The target is 8-oxo-dGTP diphosphatase from Planctomycetia.

Target sequence: MKQIAIAVVEHQDRFLIGQRPAGVALAGLWEFPGGKMHATETPEQAAVRECLEETGLVVAAKFRYPDRAHVYAHDAVQLHFVACEPSDPSAVPLAPFRWIARQELSNFEFPAGNRELLAILAQ

Starting nanobody binder, numbered sequentially along the chain: QVQLQESGGGLVQAGGSLRLSCAASGRTVSDLVLGWFRQAPGKEREFVAAVLMGGGNTYYADSVKGRFTISRDNAKNTVFLQMNSLKPEDTAVYYCAGWPVILSGSNAPGEIYWGKGTQVTVSS

Predicted complex (target, then binder):
Amino acid sequence: MKQIAIAVVEHQDRFLIGQRPAGVALAGLWEFPGGKMHATETPEQAAVRECLEETGLVVAAKFRYPDRAHVYAHDAVQLHFVACEPSDPSAVPLAPFRWIARQELSNFEFPAGNRELLAILAQ
Amino acid sequence: QVQLQESGGGLVQAGGSLRLSCAASGRTVSDLVLGWFRQAPGKEREFVAAVLMGGGNTYYADSVKGRFTISRDNAKNTVFLQMNSLKPEDTAVYYCAGWPVILSGSNAPGEIYWGKGTQVTVSS
Repeated sequence: MKQIAIAVVEHQDRFLIGQRPAGVALAGLWEFPGGKMHATETPEQAAVRECLEETGLVVAAKFRYPDRAHVYAHDAVQLHFVACEPSDPSAVPLAPFRWIARQELSNFEFPAGNRELLAILAQ
Repeated sequence: QVQLQESGGGLVQAGGSLRLSCAASGRTVSDLVLGWFRQAPGKEREFVAAVLMGGGNTYYADSVKGRFTISRDNAKNTVFLQMNSLKPEDTAVYYCAGWPVILSGSNAPGEIYWGKGTQVTVSS
């Protein structure tokens, strides 16, 4: 089972999300920064690394939302959702990532594995 | 208090190489991710490369992959950036930076420690 760390970056009631690029399956869906954990990483380390690589932003891990196992058509993943905040709130994220208000999250379509996280964030 | 001191910047012709060094000192330096950012005139500061504390895990901005190599000497708390195949677009002030992965203590926000920067100029 693939181990995936997701950086759920929050600042001033906004979340850092970006649209998946064209040319792949599920193109157009939105996602938090994240990716596959290296064998020697904790979820916190992987979330911070993936956020830096994908968005250019330095973040720090605060706590973990509940983990989720999810089965996609051809793969099973363990999702580690790591709550993060930016270390420099004035830094500008790399495209396509941008800050989206909490109440606006329902306007975006995310991969099914994020469903429970999004229910938590909507509160 | 953490202090970061860069060295090794200078003027080099396109295609050339430079090696930057950053000496980190202070309490808890061994717990930091260490890395490099750069800022060209009129542009936002951008990530270049980083290395995790305690491990060999490294990451690079796409614009420098294959040309730059970051390494860390944990015993000396020093990070190096070997820059090869330099291009005029690499001209910038290069800053050493350090940051924690996990917020410590009473949930204080993380802080990025910055060096003063070293100028790298690549002439055509």

Every structure and outcome here is a computer model's prediction of the interface, and none is a laboratory measurement.

What is the likely effect of changing the binder's I to L at position 102?

Prediction: A large gain in binding, and this mutant becomes the running best. Position 102 lies in CDR3, the binder's third variable loop, and rests against E44 in a target helix both before and after the edit. Isoleucine and leucine are equally large and hydrophobic, differing only in where they branch. A subtle change of fit is possible, but the unchanged contact does not explain so large a gain.

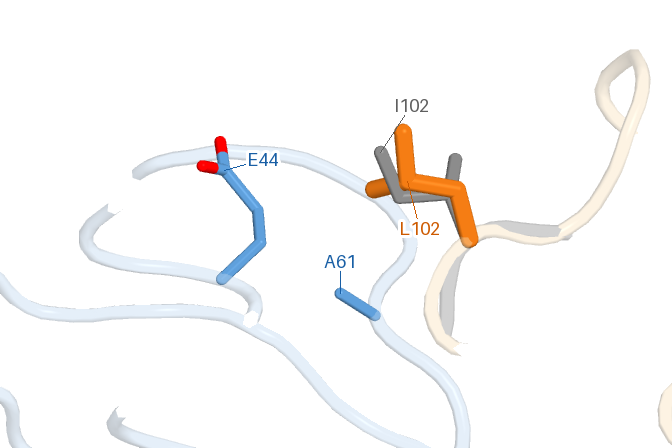
I to L at binder position 102 beside target E44 and A61, with the old side chain in gray, the new one in orange and target residues in blue. These views use one predicted model apiece and draw its polar contacts as dashes; the text follows the consensus of the predictions, so the two can differ.

In your view, is S to R at binder position 104 a gain or a loss for binding?

Prediction: Seemingly a large loss, so S104 stays. Neither the small serine nor the long, positively charged arginine makes a lasting contact with the target from this CDR3 position, so the contacts offer no explanation. Arginine might disturb the shape of the loop, whose neighbouring residue L103 does reach the target.

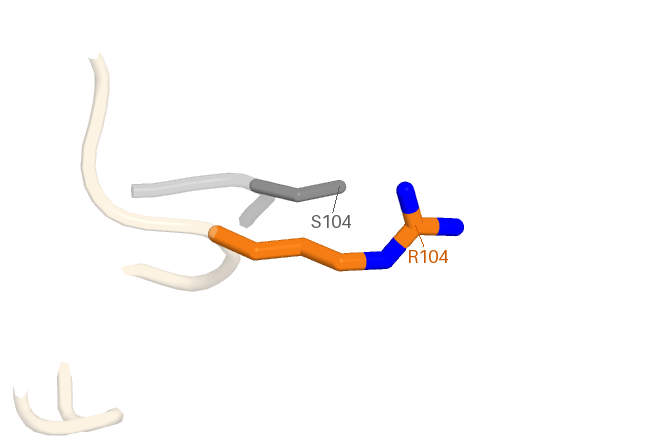
S to R at binder position 104, with no target residue near enough to be drawn.

Should we worry about making W to I at position 99 together with V to M at position 101?

Prediction: Yes, binding is expected to worsen sharply. The mutant cannot be placed reliably on the target, and both edits are dropped.

In the running best, these CDR3 residues do different jobs. W99 lays its broad ring against the target's hydrophobic L52 and V58. V101 sits against the target's E44 and Q45, while its backbone hydrogen-bonds to the backbone of target A61. Isoleucine probably covers less of the hydrophobic patch, and the longer methionine may crowd the helix, but this mutant cannot separate the two effects.

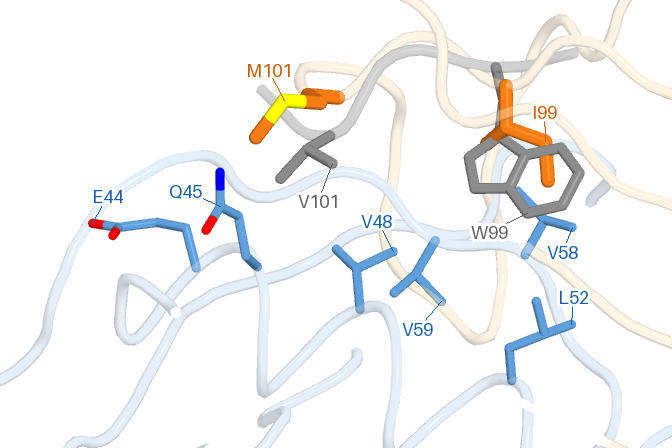
W to I at position 99 and V to M at position 101, laid onto the earlier design's pose near target E44, Q45, L52 and V58.

Is W to L at position 99, on its own, bad news for binding?

Prediction: Yes, binding suffers greatly, and W99 is kept. The model no longer settles on a trustworthy arrangement of the two proteins. Leucine is hydrophobic, but it lacks tryptophan's wide, flat surface. The likely lesson is that bridging the target's L52 and V58 takes size and shape as well as a nonpolar side chain.

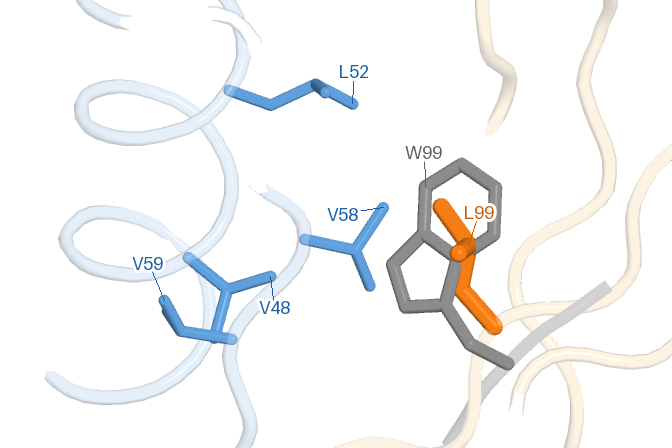
W to L at position 99, laid onto the earlier design's pose near target V48, L52, V58 and V59.

What is the verdict on Y to D at binder position 59?

Prediction: Strongly unfavourable, with much weaker binding and no dependable placement on the target. The running best keeps Y59, a CDR2 residue that lies against R49 on the target helix. A negative aspartate might seem a natural partner for arginine. However, it is short, gives up the aromatic ring and brings its charge near the target's E53, any of which could outweigh that attraction.

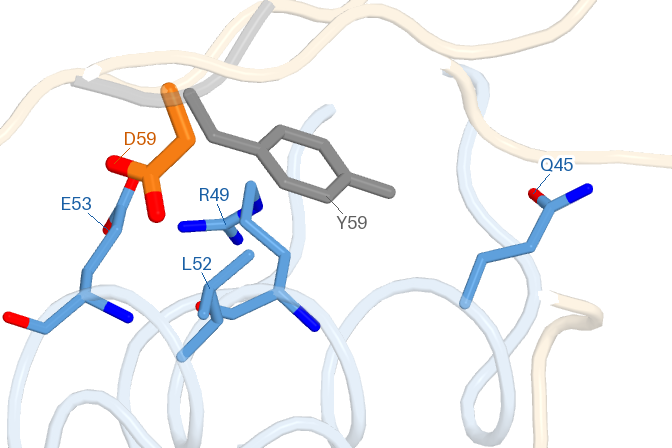
Y to D at position 59, laid onto the earlier design's pose near target Q45, R49, L52 and E53.

If G to D at position 110 and I to V at position 112 were both made, would binding suffer?

Prediction: Yes, it would suffer badly. The mutant's position on the target becomes uncertain, and neither edit is carried forward.

In the running best, CDR3 residue G110 makes a backbone hydrogen bond to target S87, and I112 nestles against the target's V58 and S87. Aspartate would add negative charge near the target's acidic E85 and D88, while valine would shorten a hydrophobic contact. Either or both could be responsible.

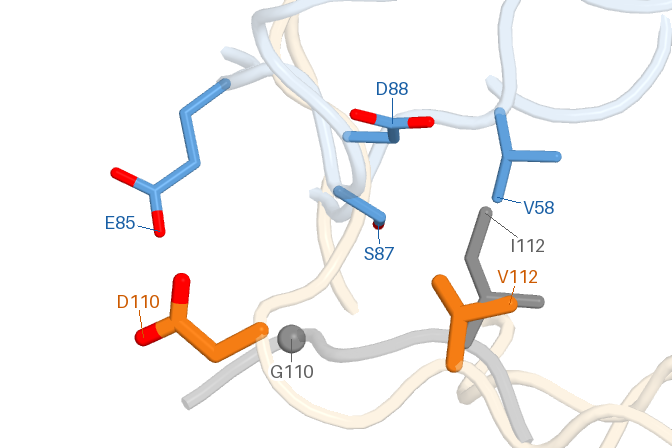
G to D at position 110 and I to V at position 112, laid onto the earlier design's pose near target V58, E85, S87 and D88.

What is the likely effect of L to F at binder position 52 combined with G to A at position 110?

Prediction: A gain in binding, and the running best takes on both edits. In CDR2, the binder's L52 leans on target Q45, and F52 keeps that contact with a larger, flatter side chain. At position 110, glycine's backbone hydrogen bond to target S87 gives way to alanine's close contact with target E85 and S87.

Both edits add nonpolar surface without adding charge, and alanine may also stiffen the loop. How the gain divides between them is unknown.

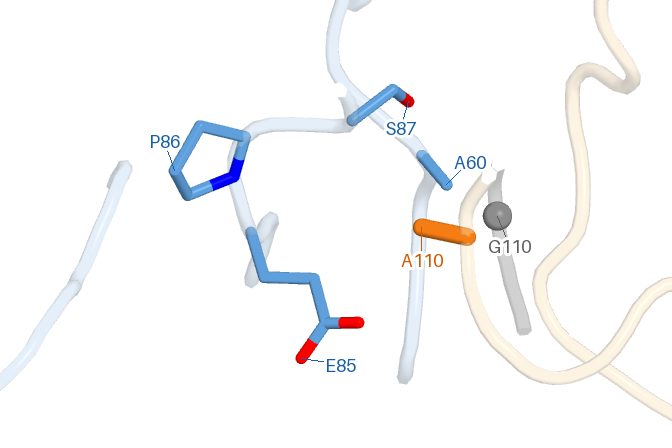
G to A at position 110, with target A60, E85, P86 and S87.

Would you call L to M at binder position 103 a gain or a loss?

Prediction: Seemingly a loss, so L103 stays. This CDR3 leucine lies against the target's strand residues K62 and E85, with a backbone-to-backbone hydrogen bond to target A61. Methionine preserves all of this and also reaches target A60.

Elsewhere, however, binder Y59 loses touch with target L52, and binder A110 with target E85. The longer, more flexible side chain may shift how the whole binder sits, so a new local contact need not mean a better interface.

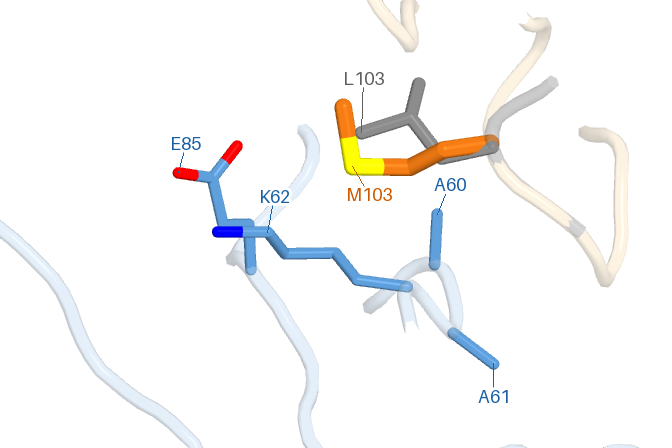
L to M at position 103, with target A60, A61, K62 and E85.

Is there reason to worry about W to V at position 99 together with P to Y at position 100?

Prediction: Yes, binding is expected to fall steeply. No convincing bound arrangement emerges, and the running best is unchanged.

Valine is far smaller than the tryptophan that covers the target's L52 and V58. Binder P100 only grazes the target's V59 and A60, but its rigid ring may help shape CDR3. The result agrees with the earlier losses on replacing W99, although the tyrosine's own effect cannot be read from it.

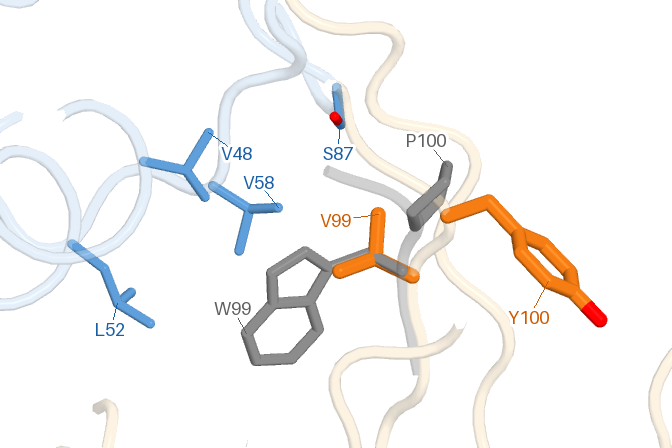
W to V at position 99 and P to Y at position 100, laid onto the earlier design's pose near target V48, L52, V58 and S87.

Is G to S at position 54, together with L to I at position 102, bad news for binding?

Prediction: No, binding rises, and this mutant becomes the running best. In CDR2, G54 has no stable contact with the target, whereas S54 forms a backbone hydrogen bond to target Q45. Position 102 returns to its starting isoleucine and still touches target E44. Elsewhere, binder F52 gains contact with target R49, while the binder's framework residue F37 loses contact with target V58.

A better-seated CDR2 is a plausible reason, but serine is not tested alone. Since leucine was strongly favoured at position 102 earlier, either the preference there depends on the surrounding residues or the serine more than offsets the reversal.

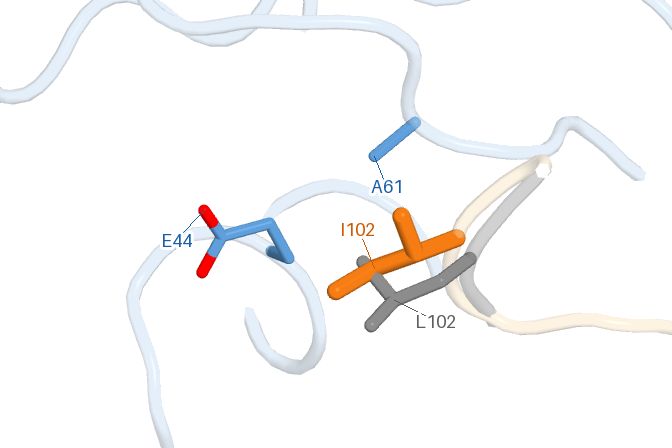
L to I at position 102, with target E44 and A61.

What is the verdict on Y to E at position 59 combined with L to M at position 103?

Prediction: Very unfavourable, with much weaker binding and no reliable fit to the target. Both edits are discarded. In the running best, Y59 spreads across the target's R49, L52 and E53, and L103 contacts the target's A60, K62 and E85 while pairing with the backbone of A61.

Glutamate reaches farther than aspartate, but it likewise removes the ring and adds negative charge near target E53. Methionine was already unfavourable alone, so both edits may contribute.

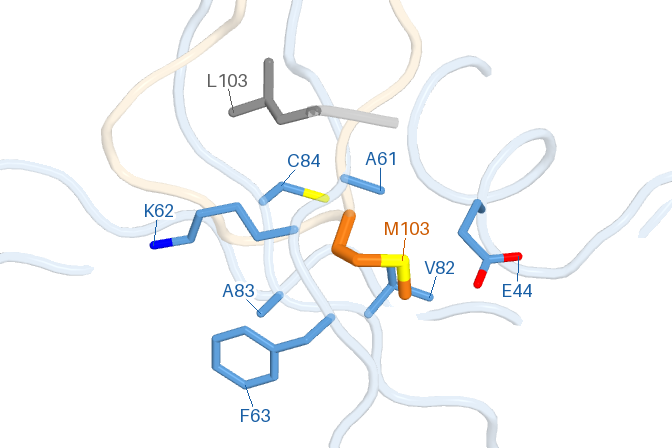
L to M at position 103, laid onto the earlier design's pose near target E44, A61, K62 and F63.

If F to Y were made at binder position 52, would binding suffer?

Prediction: Yes, it would drop sharply, so F52 stays. Phenylalanine rests against the target's Q45 and R49. Tyrosine, which adds only a hydroxyl group, still touches Q45 and gains a hydrogen bond to its backbone, but no longer contacts R49.

Binder S54 also loses its hydrogen bond to target Q45, and binder L103 and A110 lose contact with target K62 and E85, respectively. Making room for the hydroxyl appears to shift the binder, costing more than the new bond returns.

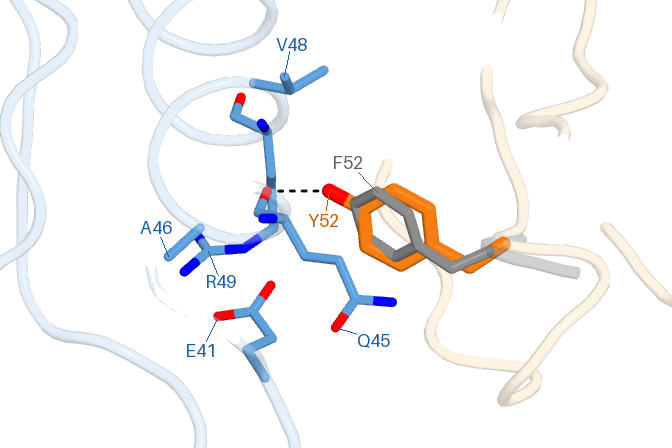
F to Y at position 52, with target E41, Q45, A46, V48 and R49.

What is the likely effect of P to K at binder position 109?

Prediction: A gain in binding, and K109 joins the running best. Proline and lysine both merely brush target E85 from this CDR3 position, so the contacts do not account for the gain. Lysine's positive charge may be drawn to that acidic neighbourhood, or removing proline may let the loop relax. No salt bridge is evident.

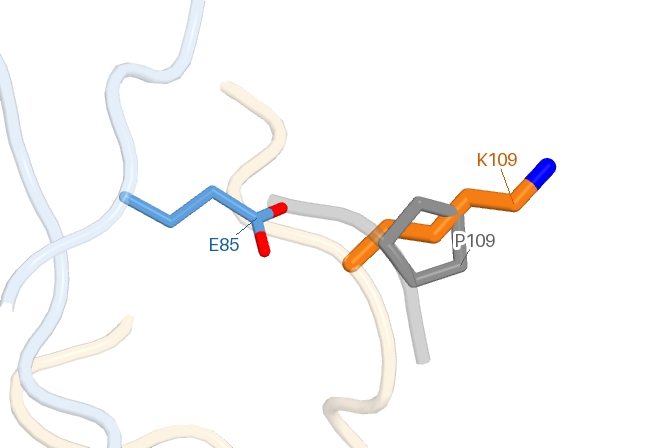
P to K at position 109, with target E85.

In your view, is E to L at binder position 111 a gain or a loss?

Prediction: Seemingly neither, and the running best keeps E111. Both glutamate and leucine make only glancing contact with target S87. Exchanging a charged side chain for a hydrophobic one changes little, which suggests that this CDR3 position lies at the fringe of the interface.

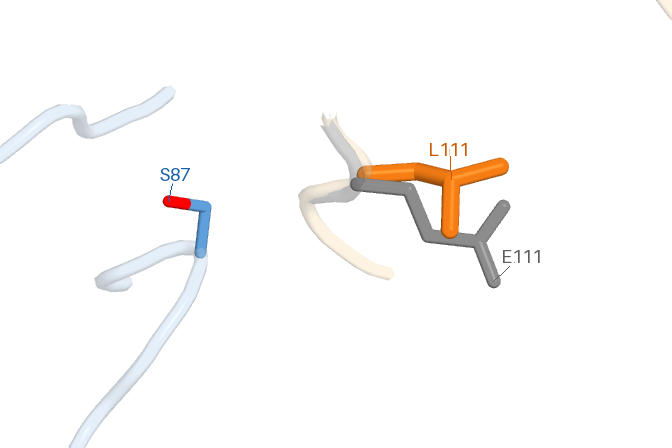
E to L at position 111, with target S87.

Should we worry about Y to Q at binder position 59?

Prediction: Yes, binding is expected to weaken greatly. The model cannot place the mutant with confidence, and Y59 stays. Glutamine can form hydrogen bonds and carries no charge, yet it fares as poorly as the acidic replacements. Charge repulsion alone therefore cannot explain the losses here. What all these mutants lack is the aromatic ring that spans the target's R49, L52 and E53.

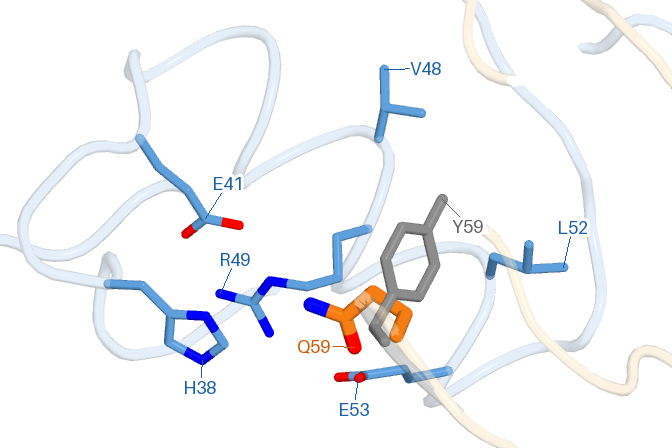
Y to Q at position 59, laid onto the earlier design's pose near target V48, R49, L52 and E53.

The overall best design differs from the start by L to F at position 52, G to S at position 54, P to K at position 109 and G to A at position 110, with position 102 back at isoleucine. It is predicted to bind far better than the starting nanobody, and its interface is modelled with confidence.

Final sequence: QVQLQESGGGLVQAGGSLRLSCAASGRTVSDLVLGWFRQAPGKEREFVAAVFMSGGNTYYADSVKGRFTISRDNAKNTVFLQMNSLKPEDTAVYYCAGWPVILSGSNAKAEIYWGKGTQVTVSS

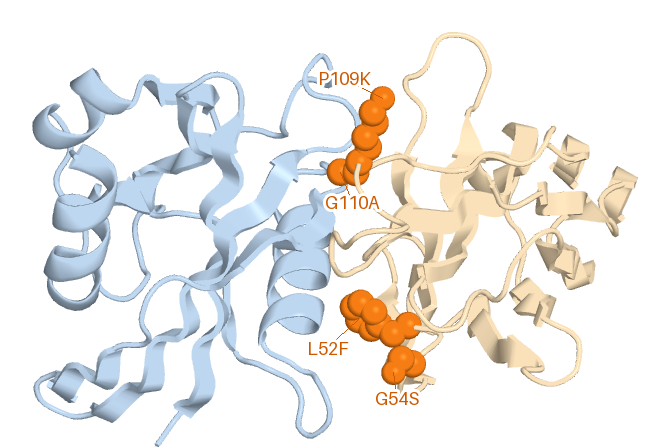
The whole final complex, with the target in pale blue, the binder in pale orange and side chains that differ from the start as orange spheres.

Against this target, the predictions favour aromatic side chains along the helix and the hydrophobic patch beside it. Binder W99 covers target L52 and V58, binder Y59 spans target R49, L52 and E53, and binder F52 meets target Q45 and R49. Around them, binder S54 and N57 hydrogen-bond to target Q45 and T40, respectively, and the framework's F47 adds contact with target L52.

In CDR3, the favoured design uses branched hydrophobic residues: V101 and L103, whose backbones pair with target A61, isoleucine at 102 against target E44 (where leucine also serves), and I112 against target V58 and S87. Near target E85, it has a small, uncharged alanine at binder position 110 and a lysine at 109, while position 111 accepts either glutamate or leucine.

The predictions argue against smaller aliphatic residues at binder position 99, acidic or amide replacements at 59, tyrosine at 52, methionine at 103 and arginine at 104. Methionine at 101, tyrosine at 100, aspartate at 110 and valine at 112 also call for caution, though each appears only in an unfavourable pair.